Scientist: The target is a type II toxin-antitoxin system RelE/ParE family toxin from Spirosomataceae: MGGRKIIVRQSVADSIAGIAWFIESKGLVKTAEKFSDSVYDFLEKLGQPLREYNVCRDPDRALLGYKCVVFKKKYTIVFIESTDELLICEFIPSKLIYW

The starting nanobody, numbered sequentially along its chain, is: QVKLEESGGGLVQAGGSLRLSCAASGSIDDLFAIGWFRQAPGKEREFVADILLGDDDTYYADSVKGRFTIYRDNYKNTVYLQMNSLKPEDTAVYYCNAVDIAERKSYWGQGTQVTVSS

This is the structural model for those sequences.
């Protein structure tokens, strides 16, 4: 009802597709499909009302006001909040963000 | 580097059970999934089951669903494949496989033979 629209940057969509393709290339077809679906389901839920998000812990992203959430303990989703939208800017392994 | 060591294979009568183990060591904290493939003589290696290490979701090939269960020991870095109601067509070398999607790498064990007699 009062949720915000999720806008996914093309580079993020490409990254998700690339990861899914890699999983599938290793013979894990059902796992690849579920990975892709679960990422987009999670992204959709970020726009639900009354959700609060923390500023990223790394200094450069924090300075720019980026928000970070963890997906499945291993990936970090980086986004910008606005009144009506969440712009998904990055989808990257968490170990690459936490110094 | 990730090392995988399979165990638990052997000879069993049709209808019997075996439990395979895959012990993972090395740089295992970032693994995405661990699972099992099998290869019968003259056939291509085929997916059997896997478990996702982030949330323990599991997936199975249709041919084993309901008979095989994959699970892990949270403290031992070991993934198990419980194989029940075994059939002669389950005879194969079973390979443990681990996937690291951040590094775009996969790792294989040496395989363990499962033979199901009629």
């Amino acid at each position: 009802m009062g949720g915000r629209k999720i806008i996914v940057r093309q580079s993020v969509a490409d990254s998700i597709a690339g990861i899914a393709w890699f999983i599938e290339s290793k013979g894990l077809v059902k796992t690849a499909e579920k990975f892709s679906d679960s990422v987009y389901d999670f992204l959709e839920k970020l726009g639900q009302p009354l959700r609060e998000y923390n500023v990223c812990r790394d200094p450069d992203r924090a300075l720019l006001g980026y928000k970070c959430v963890v997906f499945k303990k291993k990936y970090t989703i980086v986004f910008i909040e606005s009144t009506d939208e969440l712009l998904i800017c990055e989808f990257i392994p968490s170990k690459l963000i936490y110094w | 580097q990730v090392k995988l060591e399979e165990s638990g294979g052997g000879l069993v009568q049709a209808g019997g059970s075996l439990r395979l183990s895959c012990a993972a060591s090395g740089s295992i904290d970032d693994l995405f999934a661990i699972g099992w493939f099998r290869q019968a003589p003259g056939k291509e290696r085929e997916f059997v089951a896997d478990i996702l290490l982030g949330d323990d979701d599991t997936y199975y090939a249709d041919s084993v669903k309901g008979r095989f269960t994959i699970y892990r020991d949270n403290y031992k870095n070991t993934v198990y494949l419980q194989m029940n109601s075994l059939k002669p067509e389950d005879t194969a070398v079973y390979y443990c496989n681990a996937v690291d999607i951040a590094e775009r790498k996969s790792y294989w064990g040496q395989g363990t033979q499962v033979t199901v007699s009629s």

Colleague: Every structure and outcome here is a model's prediction, unverified by experiment.

Scientist: Is the D100L variant worse at binding than the starting design?

Colleague: Yes, it's predicted to be far worse. D100 in CDR3 only grazes the target's F22 and K95, yet with leucine the model finds no reliable binding arrangement. Such faint contacts don't explain the loss; perhaps the aspartate helps shape the loop.

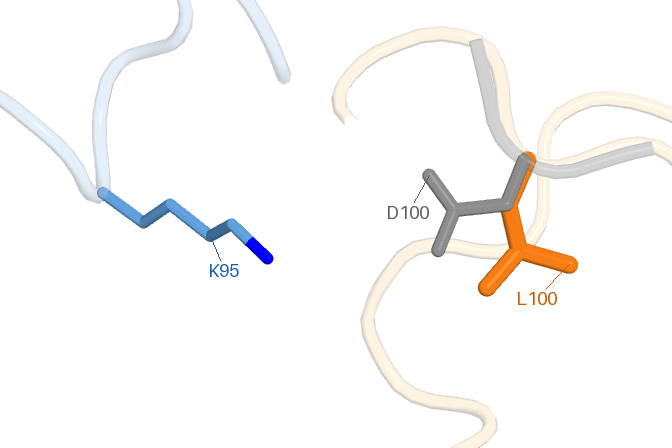
D100L beside target K95, with the old side chain in gray, the new one in orange and target residues in blue. Each close-up shows one of several predicted models, with close polar atoms joined by dashes; some don't hold up in repeat predictions, and the text doesn't count them.

Scientist: What's L52V+V99Q+R104K likely to do to binding?

Colleague: Likely diminish it. In CDR2, the shorter V52 hardly reaches target T31. In CDR3, Q99 trades target F22 for K26 and L28, while K104 keeps target F22 but loses I19. Thinner coverage of hydrophobic surface may be the cause, though no substitution is isolated.

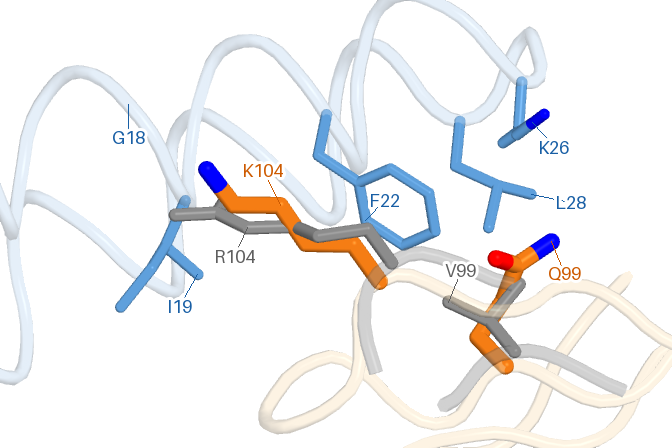
V99Q and R104K with target G18, I19, F22, K26 and L28.

Scientist: Predict the direction in which Y59G shifts affinity for the target.

Colleague: Downward; affinity likely drops sharply. Y59 in CDR2 lies against K30, T31 and K34 on a target helix. Glycine removes the whole side chain, and the modelled complex becomes uncertain. The ring probably supplies a broad surface for the lysines' hydrocarbon stems.

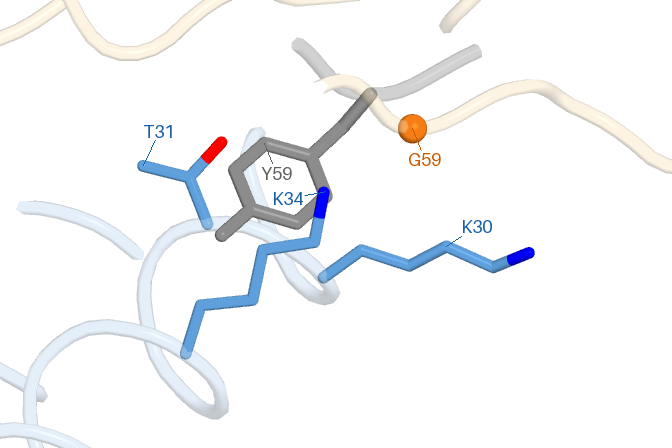
Y59G with target K30, T31 and K34.

Scientist: What does G54K do to the binder's affinity?

Colleague: It lowers predicted affinity greatly. G54 in CDR2 sits at the edge of the target's K72, K73 and K74. Adding another positive charge there plausibly causes repulsion, and the variant can't be placed with confidence.

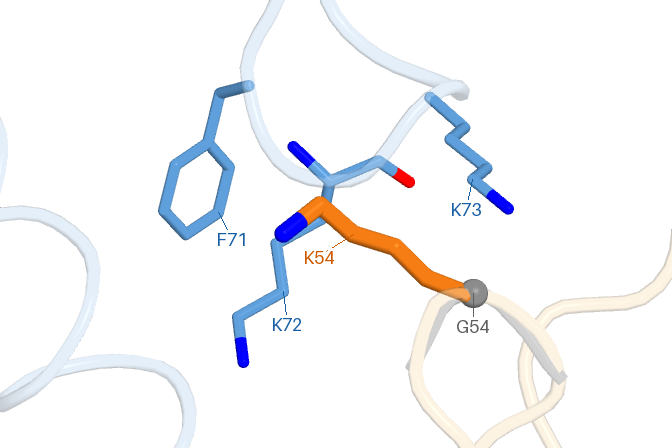
G54K laid onto the parent's pose, near target F71, K72 and K73.

Scientist: Does the L52F+S106R variant bind worse than the parent?

Colleague: Yes, far worse in the prediction, with no dependable docking. The parent's L52 rests on target T31, and its S106 in CDR3 on target K26. A ring might crowd the first site, or arginine might repel the lysine at the second.

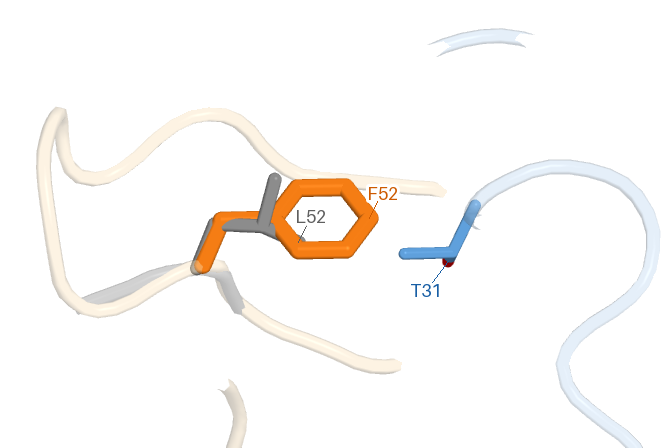
L52F laid onto the parent's pose, beside target T31.

Scientist: How is L31F likely to affect binding?

Colleague: It likely enhances it, so this variant becomes the parent. CDR1 position 31 makes a backbone hydrogen bond to target K74 with either side chain. Elsewhere, binder V99 gains contact with target K26, while binder D30 and E103 lose salt bridges to target K95. These changes don't clearly explain the improvement.

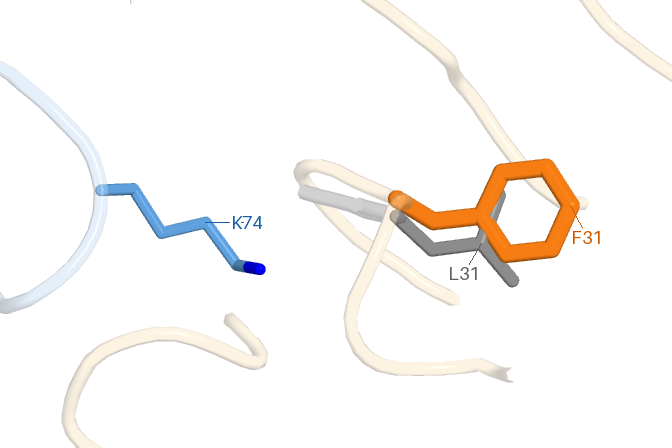
L31F beside target K74.

Scientist: Which way does A102P shift affinity?

Colleague: Neither way; affinity is likely unchanged, and the parent stays. Alanine and proline at this CDR3 position both lie against target P93, K95 and L96, and binder D50 picks up target L28. The loop apparently accommodates proline's restricted backbone without benefiting.

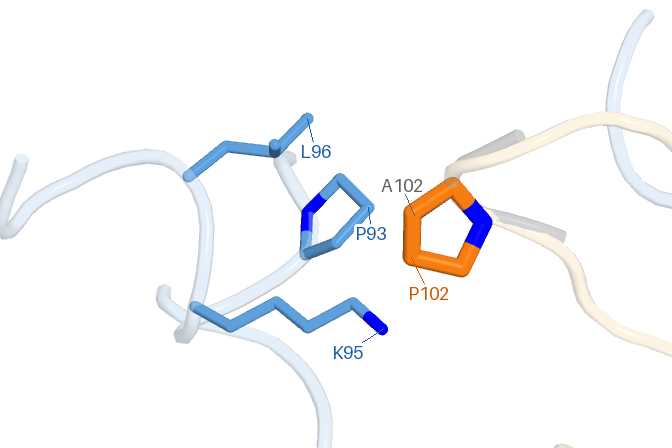
A102P with target P93, K95 and L96.

Scientist: What does A33V+G54D+R104M do to affinity?

Colleague: It raises predicted affinity, and all three carry forward. In CDR1, A33 only brushes target L28, whereas V33 packs against L28 and T31. D54 forms a salt bridge with target K72, which binder D55 and D57 release, D55 turning to target K34. M104 covers target I19 as well as F22, where this parent's arginine reaches only F22. Acid beside lysine and methionine on hydrophobic surface both make sense, but the credit can't be divided.

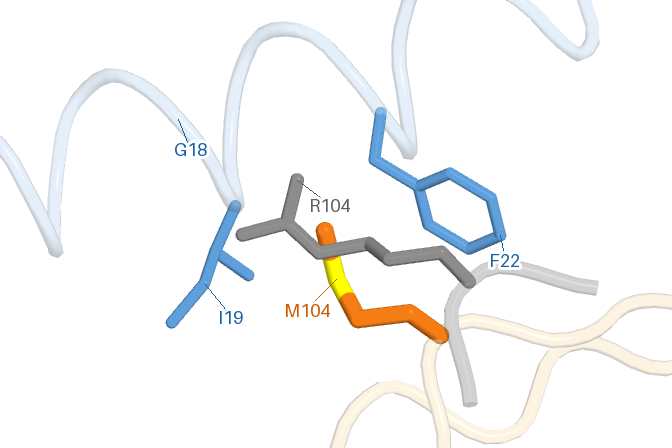
R104M with target G18, I19 and F22.

Scientist: Is N97R+V99W worse at binding than the parent?

Colleague: Yes, it's predicted to be much worse, and no clear binding mode emerges. In the parent's CDR3, N97 skims target K26 and L28, and V99 rests on target F22. Both replacements are bulky and may overfill the space, and arginine also brings positive charge toward that lysine.

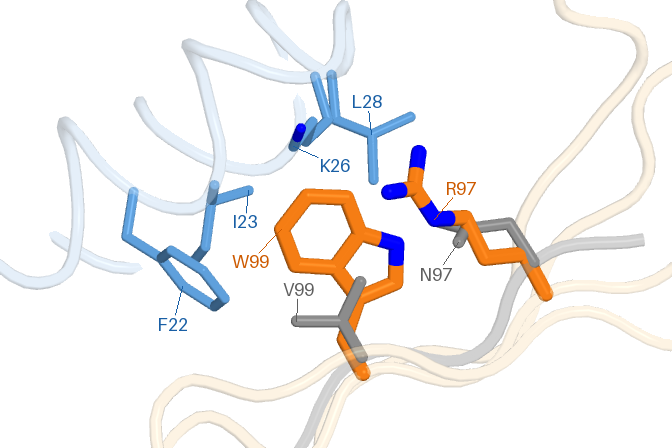
V99W and N97R with target F22, I23, K26 and L28.

Scientist: What's L52G likely to do to binding?

Colleague: Likely nothing, so the parent keeps leucine. L52 touches target T31 and K34, while glycine makes no lasting contact, and binder D30 loses its backbone hydrogen bond to target K74. Evidently a side chain can touch the target and still contribute little.

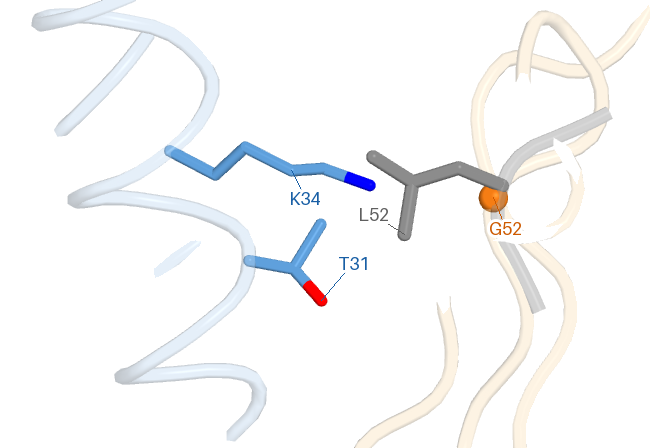
L52G with target T31 and K34.

Scientist: Predict how D30E shifts affinity.

Colleague: It likely stays level, and the parent is retained. Both acids at this CDR1 position make the backbone hydrogen bond to target K74, which presumably depends little on side-chain length.

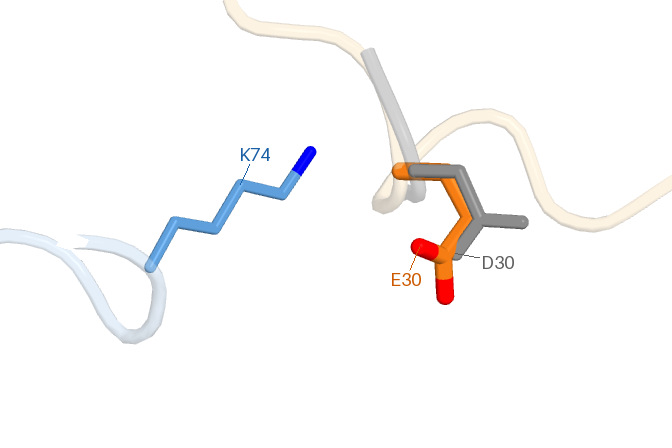
D30E beside target K74.

Scientist: What does D57N+I101V do to affinity?

Colleague: It lowers it, by the prediction. Neutralizing D57 in CDR2 removes its salt bridge to target K34, and binder D55 loses its own too. In CDR3, V101 retains target I19, I23 and Y75 but, one carbon shorter, no longer reaches F35. Either the lost charge pairing or the shallower packing could be responsible.

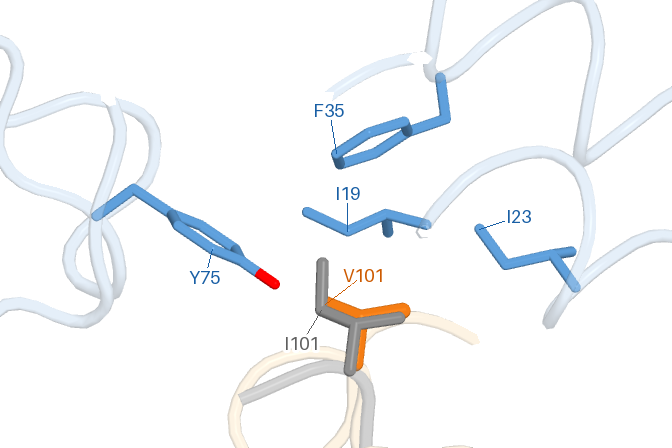
I101V with target I19, I23, F35 and Y75.

Scientist: Is the L52T+D55H+E103R variant a worse binder than the parent?

Colleague: Yes, it's expected to be worse. T52 gives up most of leucine's contact with target T31 and K34. H55 loses the salt bridge to target K34, as does binder D57. In CDR3, E103 pairs with target K95 in this parent, whereas R103 puts a positive charge beside it. Since even glycine is tolerated at binder position 52, the charge changes are the likelier cause.

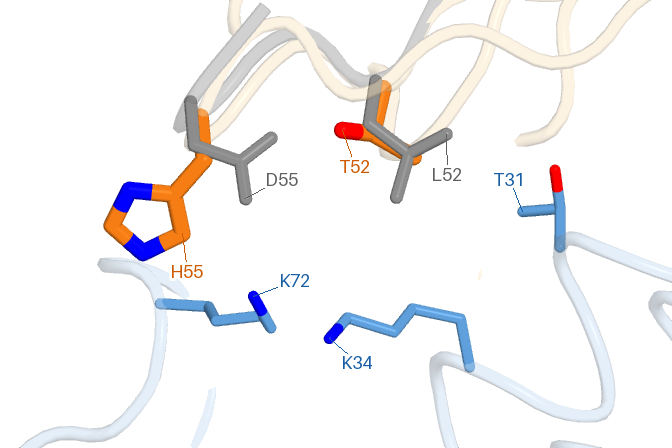
L52T and D55H with target T31, K34 and K72.

Scientist: What's I101L+A102P likely to do to binding?

Colleague: Likely enhance it, making this the new parent. L101 keeps target I19, I23 and F35, exchanges Y75 for F22, and moves its backbone hydrogen bond from target Y75 to K74. P102 settles against target K74, Y75 and P93, where this parent's alanine makes only glancing contact. Proline alone is neutral in an earlier parent, so the gain may come from leucine or from the pair fitting together.

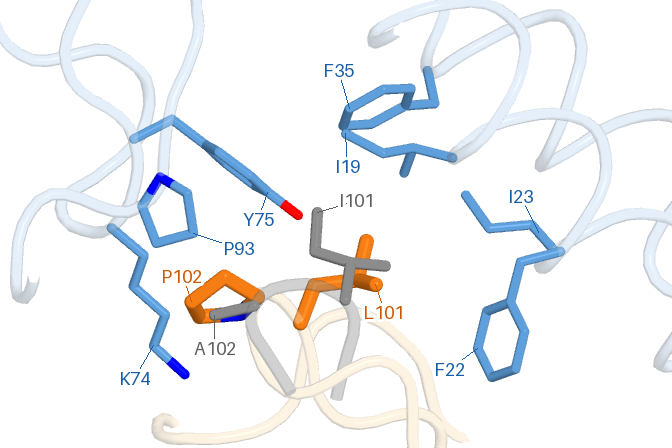
I101L and A102P with target I19, F22, I23, F35, K74, Y75 and P93.

Scientist: In which direction does D50L+Y59F move affinity?

Colleague: Downward; it likely falls a long way, and the model can't settle on a complex. D50 in CDR2 touches target L28 and hydrogen-bonds to T31, a bond leucine's side chain can't make. F59 keeps the ring that lies along target K30, T31 and K34 but lacks the hydroxyl. Losing either polar group could matter.

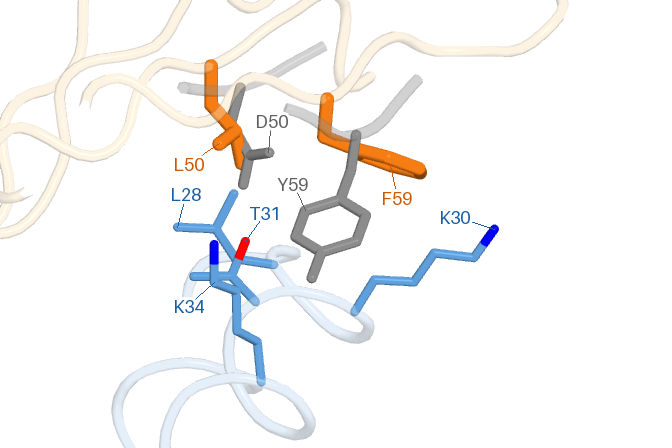
Y59F and D50L with target L28, K30, T31 and K34.

Scientist: What does F32I+L52T+P102T do to affinity?

Colleague: It lowers predicted affinity substantially. F32 in CDR1 nestles against target I23, T31 and F35, while isoleucine leaves that patch and merely grazes K74. T52 loosens contact with target T31, and T102 gives up proline's packing on target K74, Y75 and P93. Binder L101 also loses its backbone hydrogen bond, and E103 its salt bridge. The missing aromatic ring is a plausible cause, but it isn't tested alone.

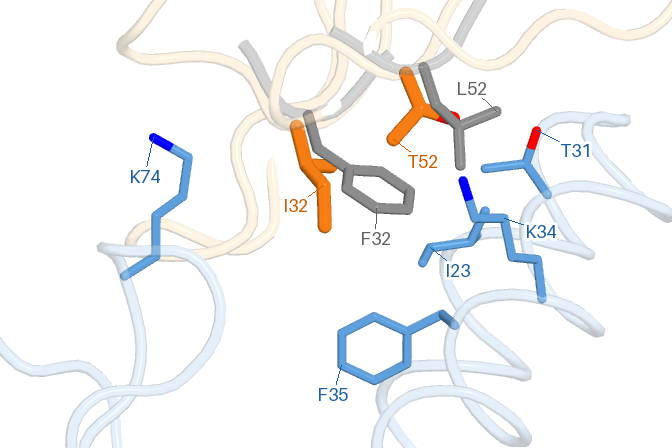
F32I and L52T with target I23, T31, K34, F35 and K74.

Scientist: Is F32Y+V99L+K105A worse at binding than the parent?

Colleague: No, they're predicted to be comparable, and the parent stands. Y32 preserves phenylalanine's contacts with target I23, T31 and F35. L99 packs against target F22, I23, K26 and L28, where this parent's valine makes only light contact. CDR3 position 105 just brushes target F22 either way. The extra packing brings no net gain, though opposing effects could be cancelling.

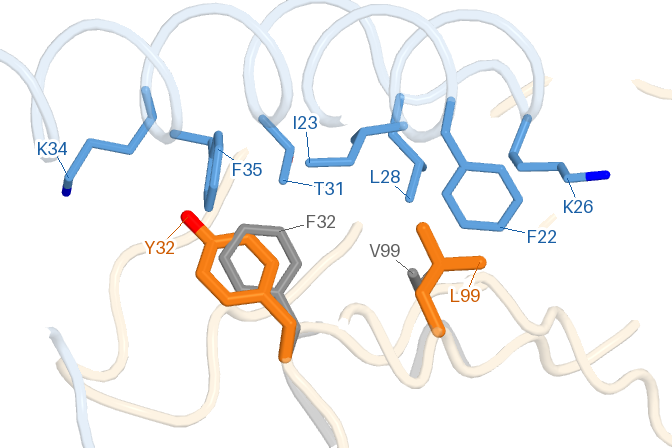
F32Y and V99L with target F22, I23, K26, L28, T31, K34 and F35.

Scientist: What's L52Y+D54N+S106R likely to do to binding?

Colleague: Likely diminish it severely, leaving no trustworthy arrangement. Y52 puts a large ring where leucine meets target T31, N54 removes the charge that pairs with target K72, and R106 brings positive charge toward target K26. An aromatic at binder position 52 and S106R only ever appear together, so their effects can't be separated.

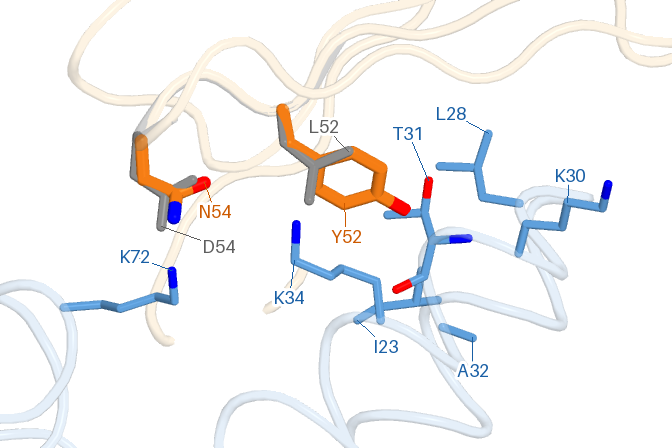
L52Y and D54N laid onto the parent's pose, near target L28, T31, K34 and K72.

Scientist: Which design comes out best overall?

Colleague: The one carrying L31F+A33V+G54D+I101L+A102P+R104M, which has a confidently modelled interface and is predicted to bind far better than the start: QVKLEESGGGLVQAGGSLRLSCAASGSIDDFFVIGWFRQAPGKEREFVADILLDDDDTYYADSVKGRFTIYRDNYKNTVYLQMNSLKPEDTAVYYCNAVDLPEMKSYWGQGTQVTVSS

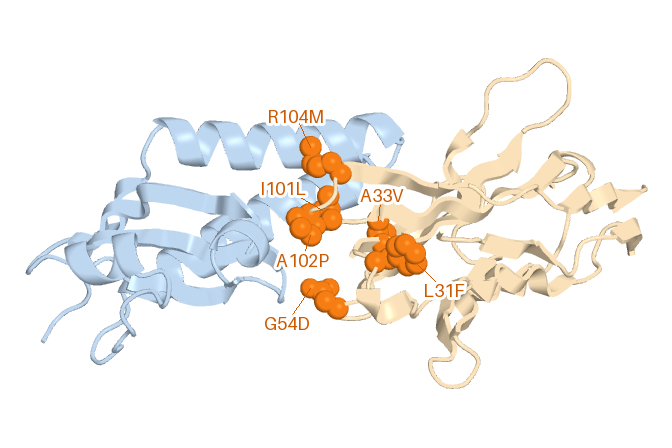
The final complex, with the target in pale blue, the binder in pale orange and side chains that differ from the start as orange spheres.

Scientist: So what does this target want from a binder?

Colleague: The predictions favor hydrophobic packing surrounded by acidic residues. The target's helical I19, F22, I23 and F35 are covered by an aromatic at binder position 32, leucine at 101 and methionine at 104. Binder P102 fits against target Y75 and P93, and framework F37 and F47 cover target L28. Around target T31, the favored set is binder V33, the hydrogen-bonding D50, and Y59, whose side chain is strongly supported by a lone substitution.

For the target's lysines, the predictions favor binder D54 facing K72, D55 and D57 facing K34, and E103 facing K95. They also favor F31 and D100 in the binder, for reasons the contacts leave unclear. Binder position 30 accepts either acid, and 52 tolerates glycine.

They argue against adding positive charge near those lysines, most directly at binder position 54, and against stripping away the acids. Bulky residues at binder position 52, tryptophan at 99, arginine at 97 or 106, valine at 101 and loss of the ring at 32 also appear unfavorable, though that evidence comes only from combined substitutions.